Engineer: The target is a YbaB/EbfC family nucleoid-associated protein from Glycomyces: MSEDSAEEMRGKAKAIERIAVELRAEAISEGGAVRVVAGAADSIWELDLRLNAFELSGVELGELIVETIKDANRKAGAEMAEQAGQIMGREISPESFDGTPERIEREEEQR

The starting binder is a nanobody: QVQLVESGGGLVQAGDSLRLSCAASGRTLFVKSSGWFRQALGKEREFVAVIRLSSGSTYYTDSVKGRFTISRDNAKNTVYLQMNSLKPEDTAVYYCARSLFNISPPLLAEDMFFYWGQGTQVTVSS

In silico complex, binder last:
Amino acid sequence: MSEDSAEEMRGKAKAIERIAVELRAEAISEGGAVRVVAGAADSIWELDLRLNAFELSGVELGELIVETIKDANRKAGAEMAEQAGQIMGREISPESFDGTPERIEREEEQR
Amino acid sequence: QVQLVESGGGLVQAGDSLRLSCAASGRTLFVKSSGWFRQALGKEREFVAVIRLSSGSTYYTDSVKGRFTISRDNAKNTVYLQMNSLKPEDTAVYYCARSLFNISPPLLAEDMFFYWGQGTQVTVSS
């Protein structure tokens, strides 16, 4: 690989990594009860429960939260794939960023 | 920034084994795959093997299936290529490489790999 090609690839890598740090995607459950904001690498940044969420049983609410998290992660993955594809000049599928489920950490606890 | 250092190359006889190591220093949270390419004198660099770092899934070029095994130790940020039953046609400079993508066919080309080592020579005499 030439020096110019290696520098080009490093620039692409930095652009992809920057998008992955900054990307956010929102999902809202049917009825509006649950809202989730996800980032790259299955990170979760916000979880909001509206008043009507508390009309559900604990089991129903838990299932709805998990579904909404999955929706937010799917949207984040799709947006990451789209932006990475523009950077690479080729179609990149969301599966290229698919990771195993990761433990979610609250940012406030880390501060 | 990721820096990759290969080791383990050398001169061996046909039928021998070698184990290559690729240690990474520095990191990005988003490296998904690590692999090996090789370049024989006068030829283009070709894909050898890749491992997805999270799942451990592997893919190999046909000429090395059953003889080469790629593995990883995520705790040491290191990837290995165990090369058994070496043949003279395996003679090449071996490069480790890493990608921000989960790599699988048909996306095995060099332009899918973002970080490269300097290479280590493997020479197999008959």

Where do they meet?

Analyst: The structures and binding outcomes here are all predicted, not measured. Numbering runs sequentially along each chain, with no antibody scheme. In the binder's CDR3, L100, F101 and F114 cover a largely hydrophobic target surface around A13, I16, M88 and F97. Binder N102 hydrogen-bonds to the target backbone at E95, S96 and D98, and D111 forms a salt bridge with target R90. From CDR1, F30 rests against E17, A20 and V21 on a target helix.

Engineer: That makes our first parent sequence. Do the binder mutations F30→G and F114→Y strengthen or weaken the complex?

Analyst: They are predicted to weaken it greatly, leaving no reliable pose. Glycine removes the ring lying on the target helix, while tyrosine adds a hydroxyl near target M9, I16 and M88. Either could be responsible.

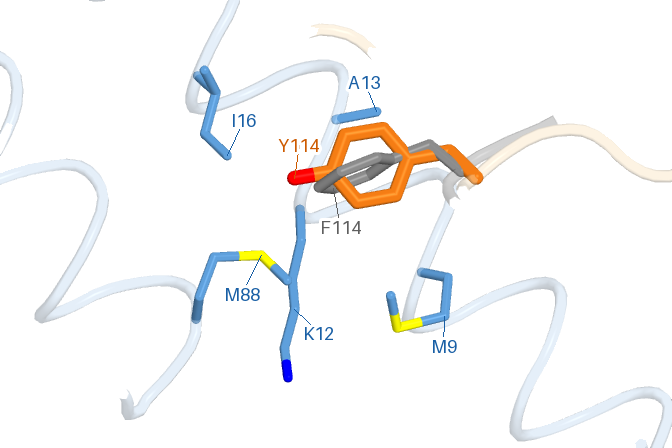
F114→Y beside target M9, K12, A13, I16 and M88, with the old side chain gray, the new one orange and target residues blue. These views use one predicted model apiece and draw its polar contacts as dashes; a bond that most other predictions lack is treated as absent in the text.

Engineer: With K32→Y, S55→G and M112→L, would the complex be more or less stable?

Analyst: About equally stable in the prediction, so the parent sequence stays. In CDR1, Y32 keeps lysine's bond to the target F97 backbone and adds packing on P101, but binder F30 loses target E17 and V21. L112 meets target R90 as methionine does, and position 55 makes no lasting contact either way.

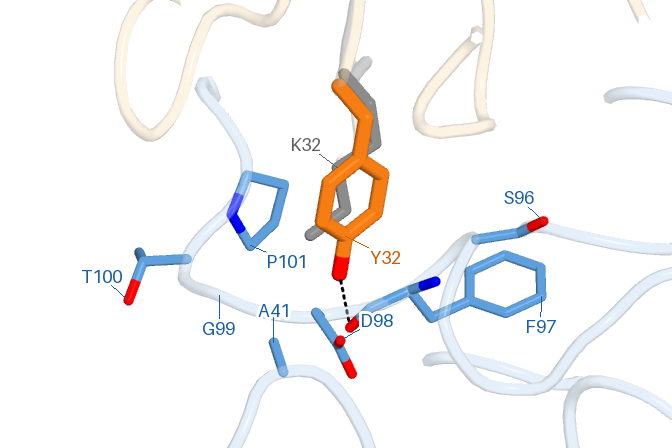
K32→Y with target F97, G99 and P101.

Engineer: True or false: the mutant with K32→Y and S54→G is predicted to bind less tightly than the parent sequence.

Analyst: False; it is predicted to bind more tightly, and becomes the parent sequence. G54 gives up a CDR2 hydrogen bond to target T100, and the pose shifts. Y32 bonds to the target backbone at both F97 and G99 and lies against P101. Binder V31 pairs backbones with target E102, and binder T28 reaches target I104. This closer fit along the target loop may explain the gain, though neither mutation is isolated.

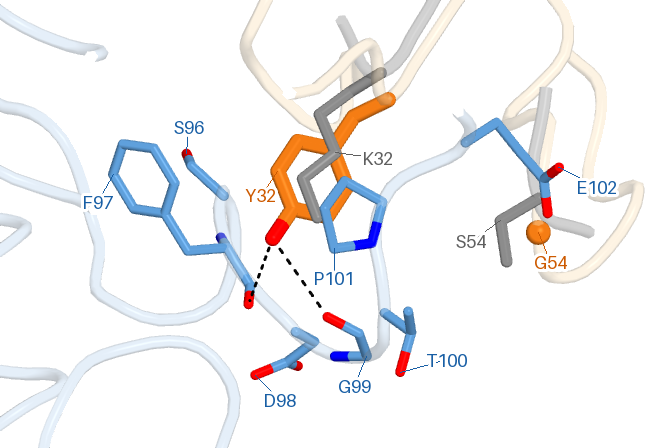
K32→Y and S54→G along the target stretch from S96 to E102.

Engineer: Do L100→I, N102→T and F113→L help or hurt?

Analyst: They hurt predicted binding badly, and no dependable pose emerges. All lie in CDR3, where F113 only grazes target M9. Branching close to the backbone might disturb L100's fit on target A13 and I16, or N102's hydrogen bonds.

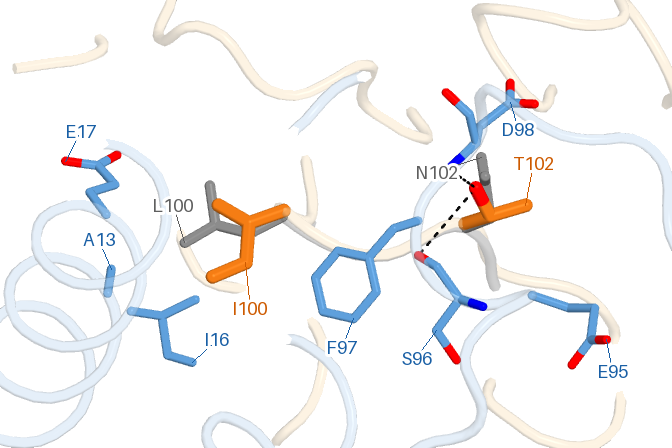
N102→T and L100→I near target A13, I16, E95 and D98.

Engineer: Do N102→F and M112→D strengthen or weaken the complex?

Analyst: They weaken the modelled complex severely, and its pose is uncertain. Phenylalanine cannot supply the amide's hydrogen bonds to the target backbone. Aspartate might seem suited to target R90, but it removes a CDR3 methionine that packs against both R90 and I92.

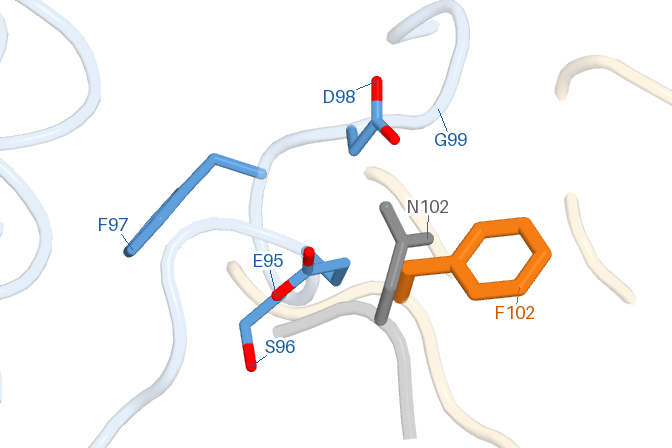
N102→F beside target E95, S96 and D98.

Engineer: If V31→Y, L53→N and L107→H went in, would the complex be more or less stable?

Analyst: Less stable, as computed. Target E102 loses its backbone bond with binder V31 and its packing with CDR2 L53 and framework N74. None of the new residues holds a steady contact. Since L107 only brushes target R90, the loosened grip around E102 seems the likelier cause.

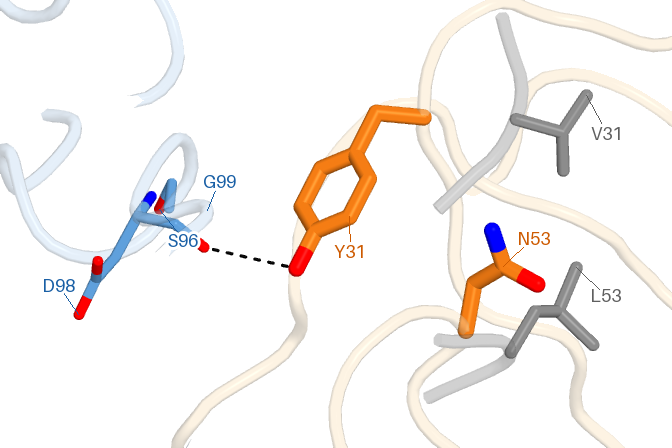
V31→Y and L53→N, with the old binder laid onto the new pose, near target S96, D98 and G99.

Engineer: True or false: F30→L with F114→Y lowers predicted affinity.

Analyst: True, it is expected to fall sharply, with no trustworthy pose. Leucine keeps position 30 hydrophobic but offers less surface to target A20 and P101. Y114 appears in a second large loss, which casts suspicion on it, although position 30 changes both times.

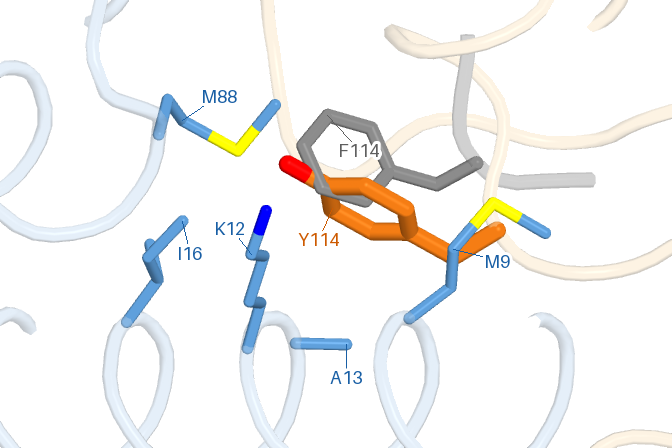
F114→Y among target M9, A13, I16 and M88.

Engineer: Do L29→W and G54→N help or hurt?

Analyst: Neither, by prediction, and they are not kept. In CDR1, W29 adds target V21 to leucine's contact with E17. N54 gains hydrogen bonds to the target backbone at D98 and T100. The added contacts do not explain the unchanged outcome.

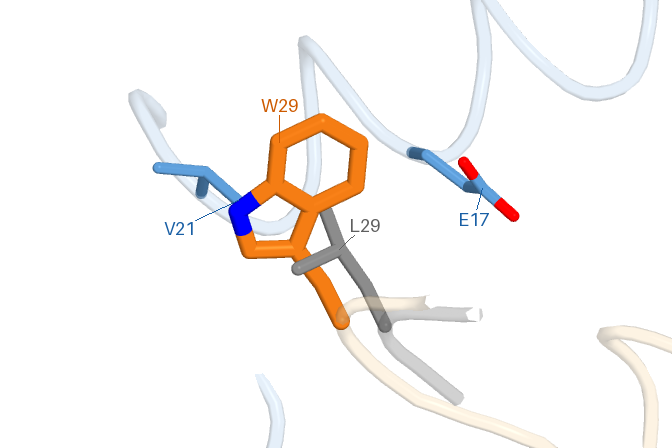
L29→W beside target E17 and V21.

Engineer: Do V31→I, L107→N and F114→H strengthen or weaken the complex?

Analyst: They strengthen the predicted complex, and all enter the parent sequence. I31 keeps the backbone bond to target E102, and N107, like leucine, only skims target R90. H114 retains target M9, A13 and M88 while releasing K12 and I16, and binder Y115 gains packing on A13. A smaller ring may let its neighbor settle against the helix, but the credit belongs to the set.

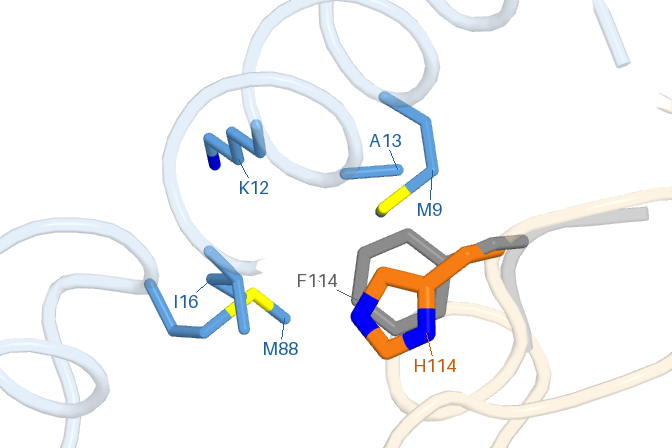
F114→H with target M9, K12, A13, I16 and M88.

Engineer: Would F30→D, F101→L and F113→V make the complex more or less stable?

Analyst: Far less stable in the model, which cannot place the binder confidently. Aspartate puts a charge where F30 meets target A20, V21 and A40. Leucine probably underfills F101's space among target I16, A84, M88, I92 and F97. F113 has little contact to lose.

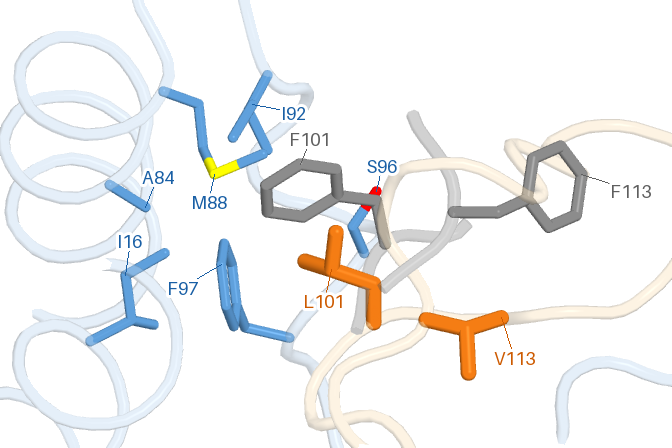
F101→L and F113→V with target I16, M88, I92 and F97.

Engineer: True or false: the G26→K, Y32→P and F101→Y mutant has weaker predicted binding.

Analyst: True, far weaker as modelled, with no settled pose. Proline removes Y32's bonds to the target loop and restricts the CDR1 backbone, while tyrosine brings a hydroxyl into F101's mostly nonpolar surroundings. Both are plausible causes; G26 sits at the fringe, by target I104 and R106.

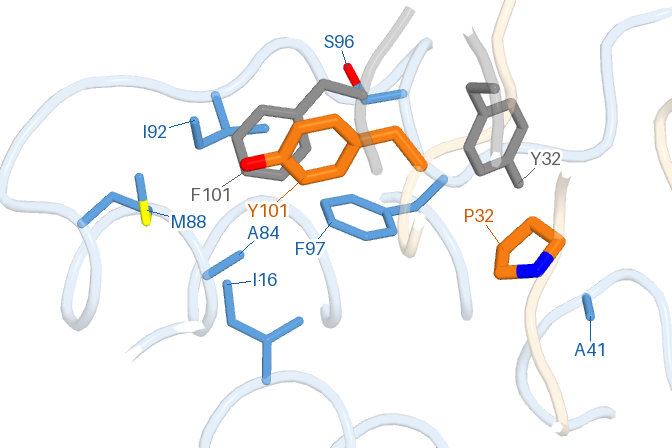
F101→Y and Y32→P near target I16, A41, M88 and F97.

Engineer: Do L29→R, F30→W and A109→G help or hurt?

Analyst: They help predicted binding, and this mutant becomes the parent sequence. W30 keeps phenylalanine's contacts with target A20, V21, A40 and P101 and extends to E17 and A41. Binder N107 gains a hydrogen bond to target R90, while position 109 in CDR3 still makes no steady contact. R29 replaces a loosely engaged leucine and sits near the like charge of target R103. The broader ring may outweigh that repulsion, though its effect is not isolated.

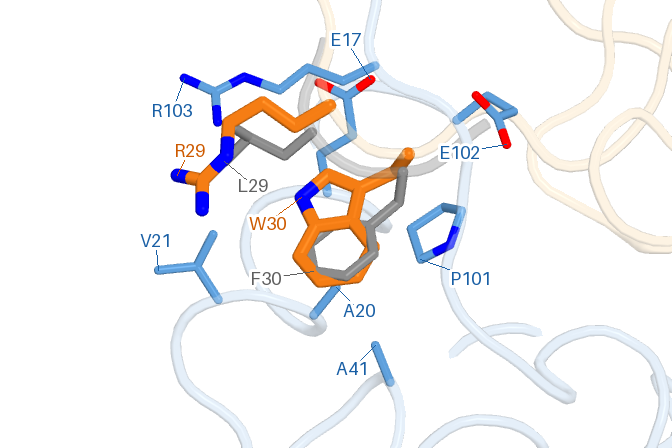
F30→W and L29→R with target E17, A20, V21, P101 and R103.

Engineer: Do R29→S, I31→T and N102→D strengthen or weaken the complex?

Analyst: They weaken it greatly in the prediction. S29 removes the like-charge pairing, and T31 keeps the bond to target E102. D102, however, loses the bonds to the target backbone at E95 and D98, reaching G99 instead. Aspartate's side chain cannot donate hydrogen bonds as asparagine's does, which may matter here.

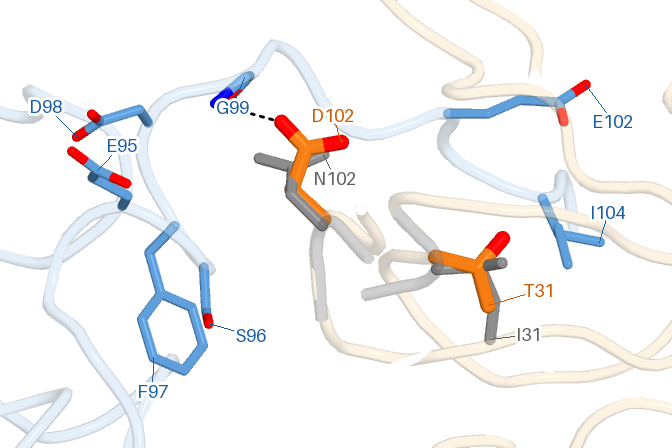
N102→D and I31→T beside target E95, D98, G99 and E102.

Engineer: With G26→F and I31→Y, would the complex be more or less stable?

Analyst: Much less stable, as modelled. F26 finds no lasting contact, and Y31 keeps the backbone bond to target E102. Nearby, binder T28 loses its backbone bond and packing with target I104, and W30 loses target E17. The added bulk may displace CDR1.

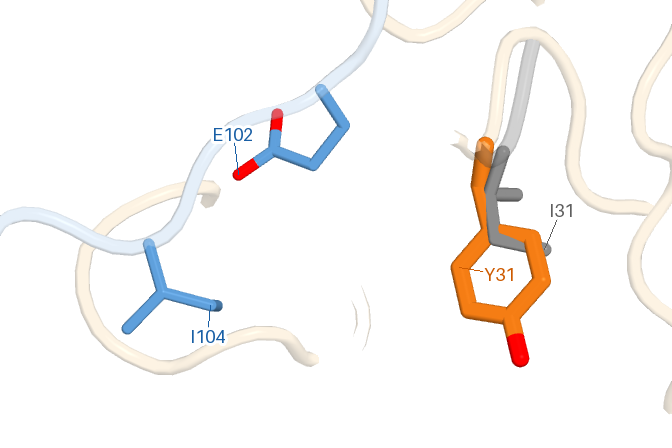
I31→Y with target E102 and I104.

Engineer: True or false: R29→K, G54→Y and N102→G are expected to loosen binding.

Analyst: True, predicted binding is less tight. K29 gains packing on target P101, and Y54 on T100 and P101. Yet G102 retains only its backbone bond to target S96, and binder T28 and I31 lose theirs to target I104 and E102. The new packing apparently cannot replace those bonds.

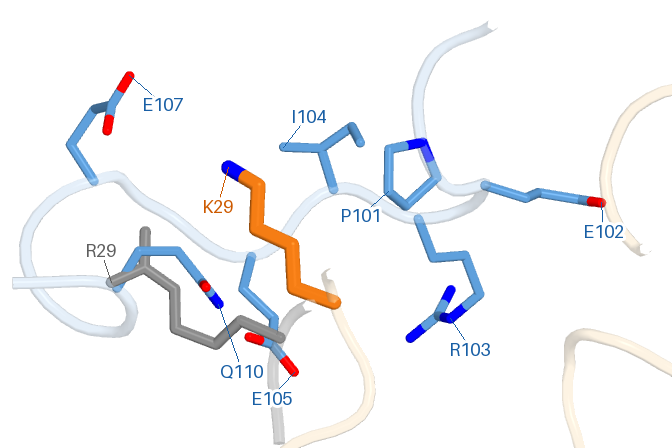
R29→K near target P101, E102, R103 and I104.

Engineer: Do R98→Y and Y115→D help or hurt?

Analyst: They hurt, by prediction. At the base of CDR3, Y98 packs against target I104, which arginine hardly reaches. But D115 gives up tyrosine's packing on target R10 and A13 and its hydrogen bond to E17, and binder H114 loses target M9. A short acidic side chain probably suits this helix face poorly.

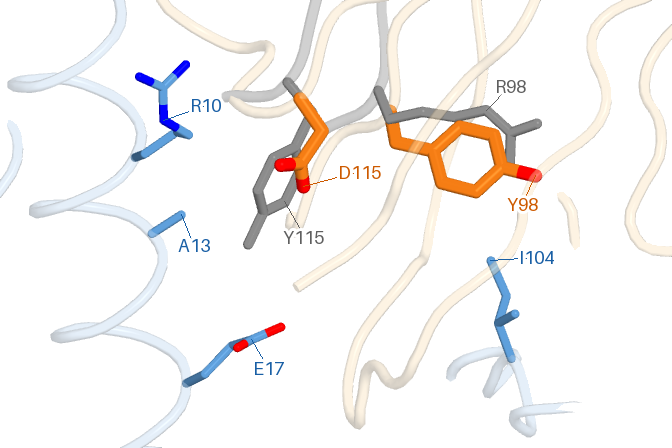
Y115→D and R98→Y with target R10, A13, E17 and I104.

Engineer: Do Y32→F, L53→I and L100→N strengthen or weaken the complex?

Analyst: They weaken the computed complex sharply. Lacking the hydroxyl, F32 loses the bonds to target F97 and G99, and it also leaves P101. I53 still meets target E102. N100 hydrogen-bonds to target E17 but sets a polar amide against A13 and I16, where leucine seems better suited. The changes at 32 and 100 could both contribute.

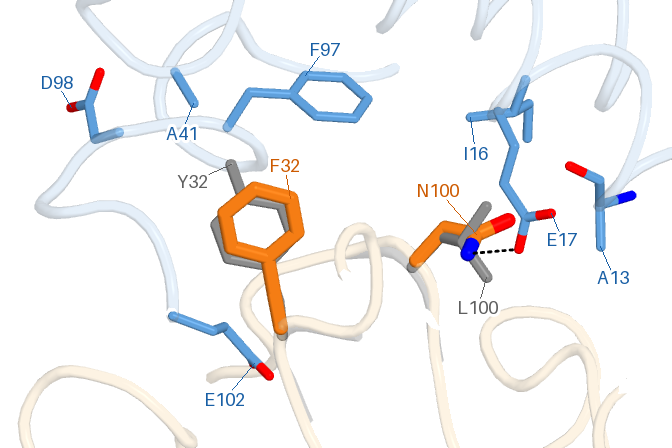
Y32→F and L100→N near target A13, I16, E17 and F97.

Engineer: Would R29→T and N102→T leave the complex more or less stable?

Analyst: Far less stable, according to the prediction, even though T29 removes the charge beside target R103. T102 keeps bonds to target S96 and D98 but loses E95. Binder W30 also slips off target E17 and V21, and Y32 loses its bond to target G99. Asparagine's reach may help hold the target loop in position.

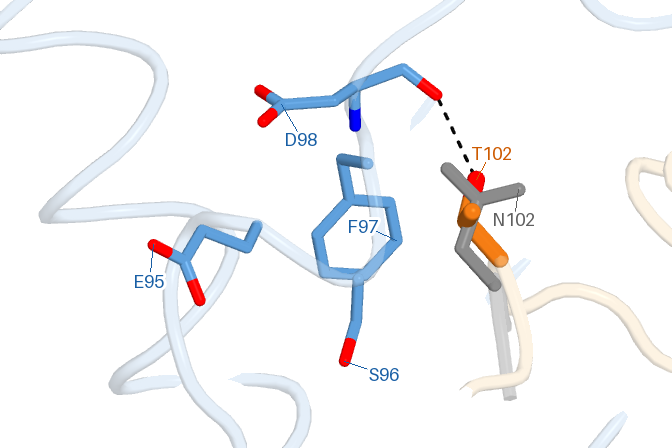
N102→T beside target E95, S96, F97 and D98.

Engineer: True or false: the I31→K and H114→Y mutant is predicted to bind less tightly than the parent sequence.

Analyst: True, much less tightly in the model, with no credible pose. Lysine might unsettle position 31's backbone pairing with target E102. Tyrosine at 114 again accompanies a large loss, now with position 30 untouched, suggesting it fits poorly against target M9, A13 and M88.

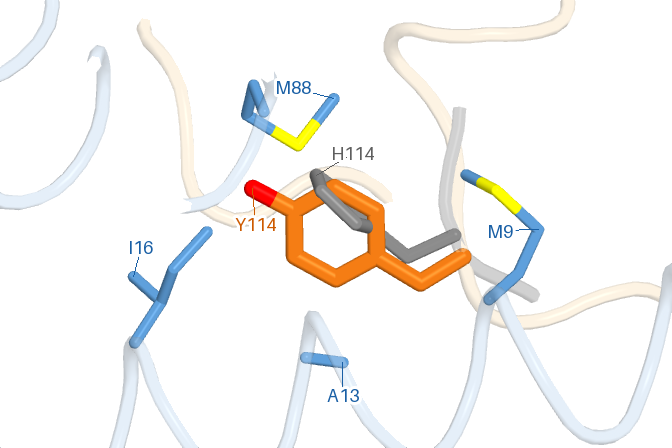
H114→Y among target M9, A13, I16 and M88.

Engineer: Which design is best overall?

Analyst: The one carrying L29→R, F30→W, V31→I, K32→Y, S54→G, L107→N, A109→G and F114→H. It is predicted to bind far better than the start, with moderate confidence in the interface. Its sequence is: QVQLVESGGGLVQAGDSLRLSCAASGRTRWIYSSGWFRQALGKEREFVAVIRLGSGSTYYTDSVKGRFTISRDNAKNTVYLQMNSLKPEDTAVYYCARSLFNISPPNLGEDMFHYWGQGTQVTVSS

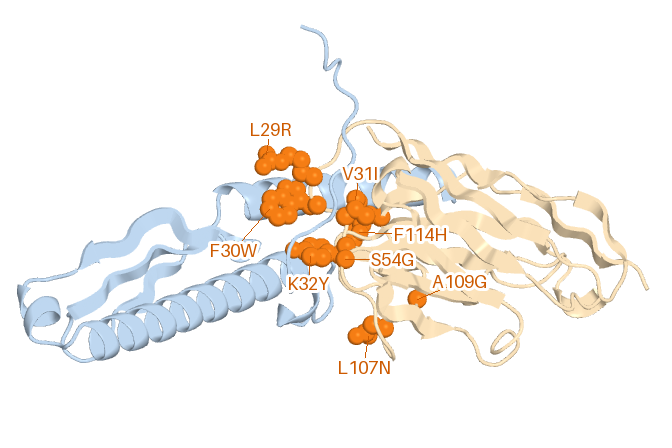
The whole final complex, with the target pale blue, the binder pale orange and side chains that differ from the start as orange spheres.

Engineer: What does this target want from a binder?

Analyst: The predictions favor hydrophobic packing on its helices together with hydrogen bonds along its backbone from E95 to I104. Because the mutations come in groups, preferences at single positions are inferences.

In CDR1, they favor a large aromatic at 30 spanning target A20, V21 and P101, and tyrosine at 32 for the target F97 and G99 backbone. Valine or isoleucine suits 31, with binder positions 28 and 31 pairing backbones with target I104 and E102.

In CDR3, they favor nonpolar leucine at 100 and phenylalanine at 101 around target I16, and asparagine at 102, where every replacement accompanies a loss. Histidine or phenylalanine suits 114 and tyrosine suits 115, while N107, D111 and M112 surround target R90.

They disfavor tyrosine at 31 or 114, a smaller or charged residue at 30, added polarity at 100 or 101, and aspartate at 112 or 115. Extra contacts at 29 and 54 bring no evident predicted gain, so preserving the backbone bonds comes first.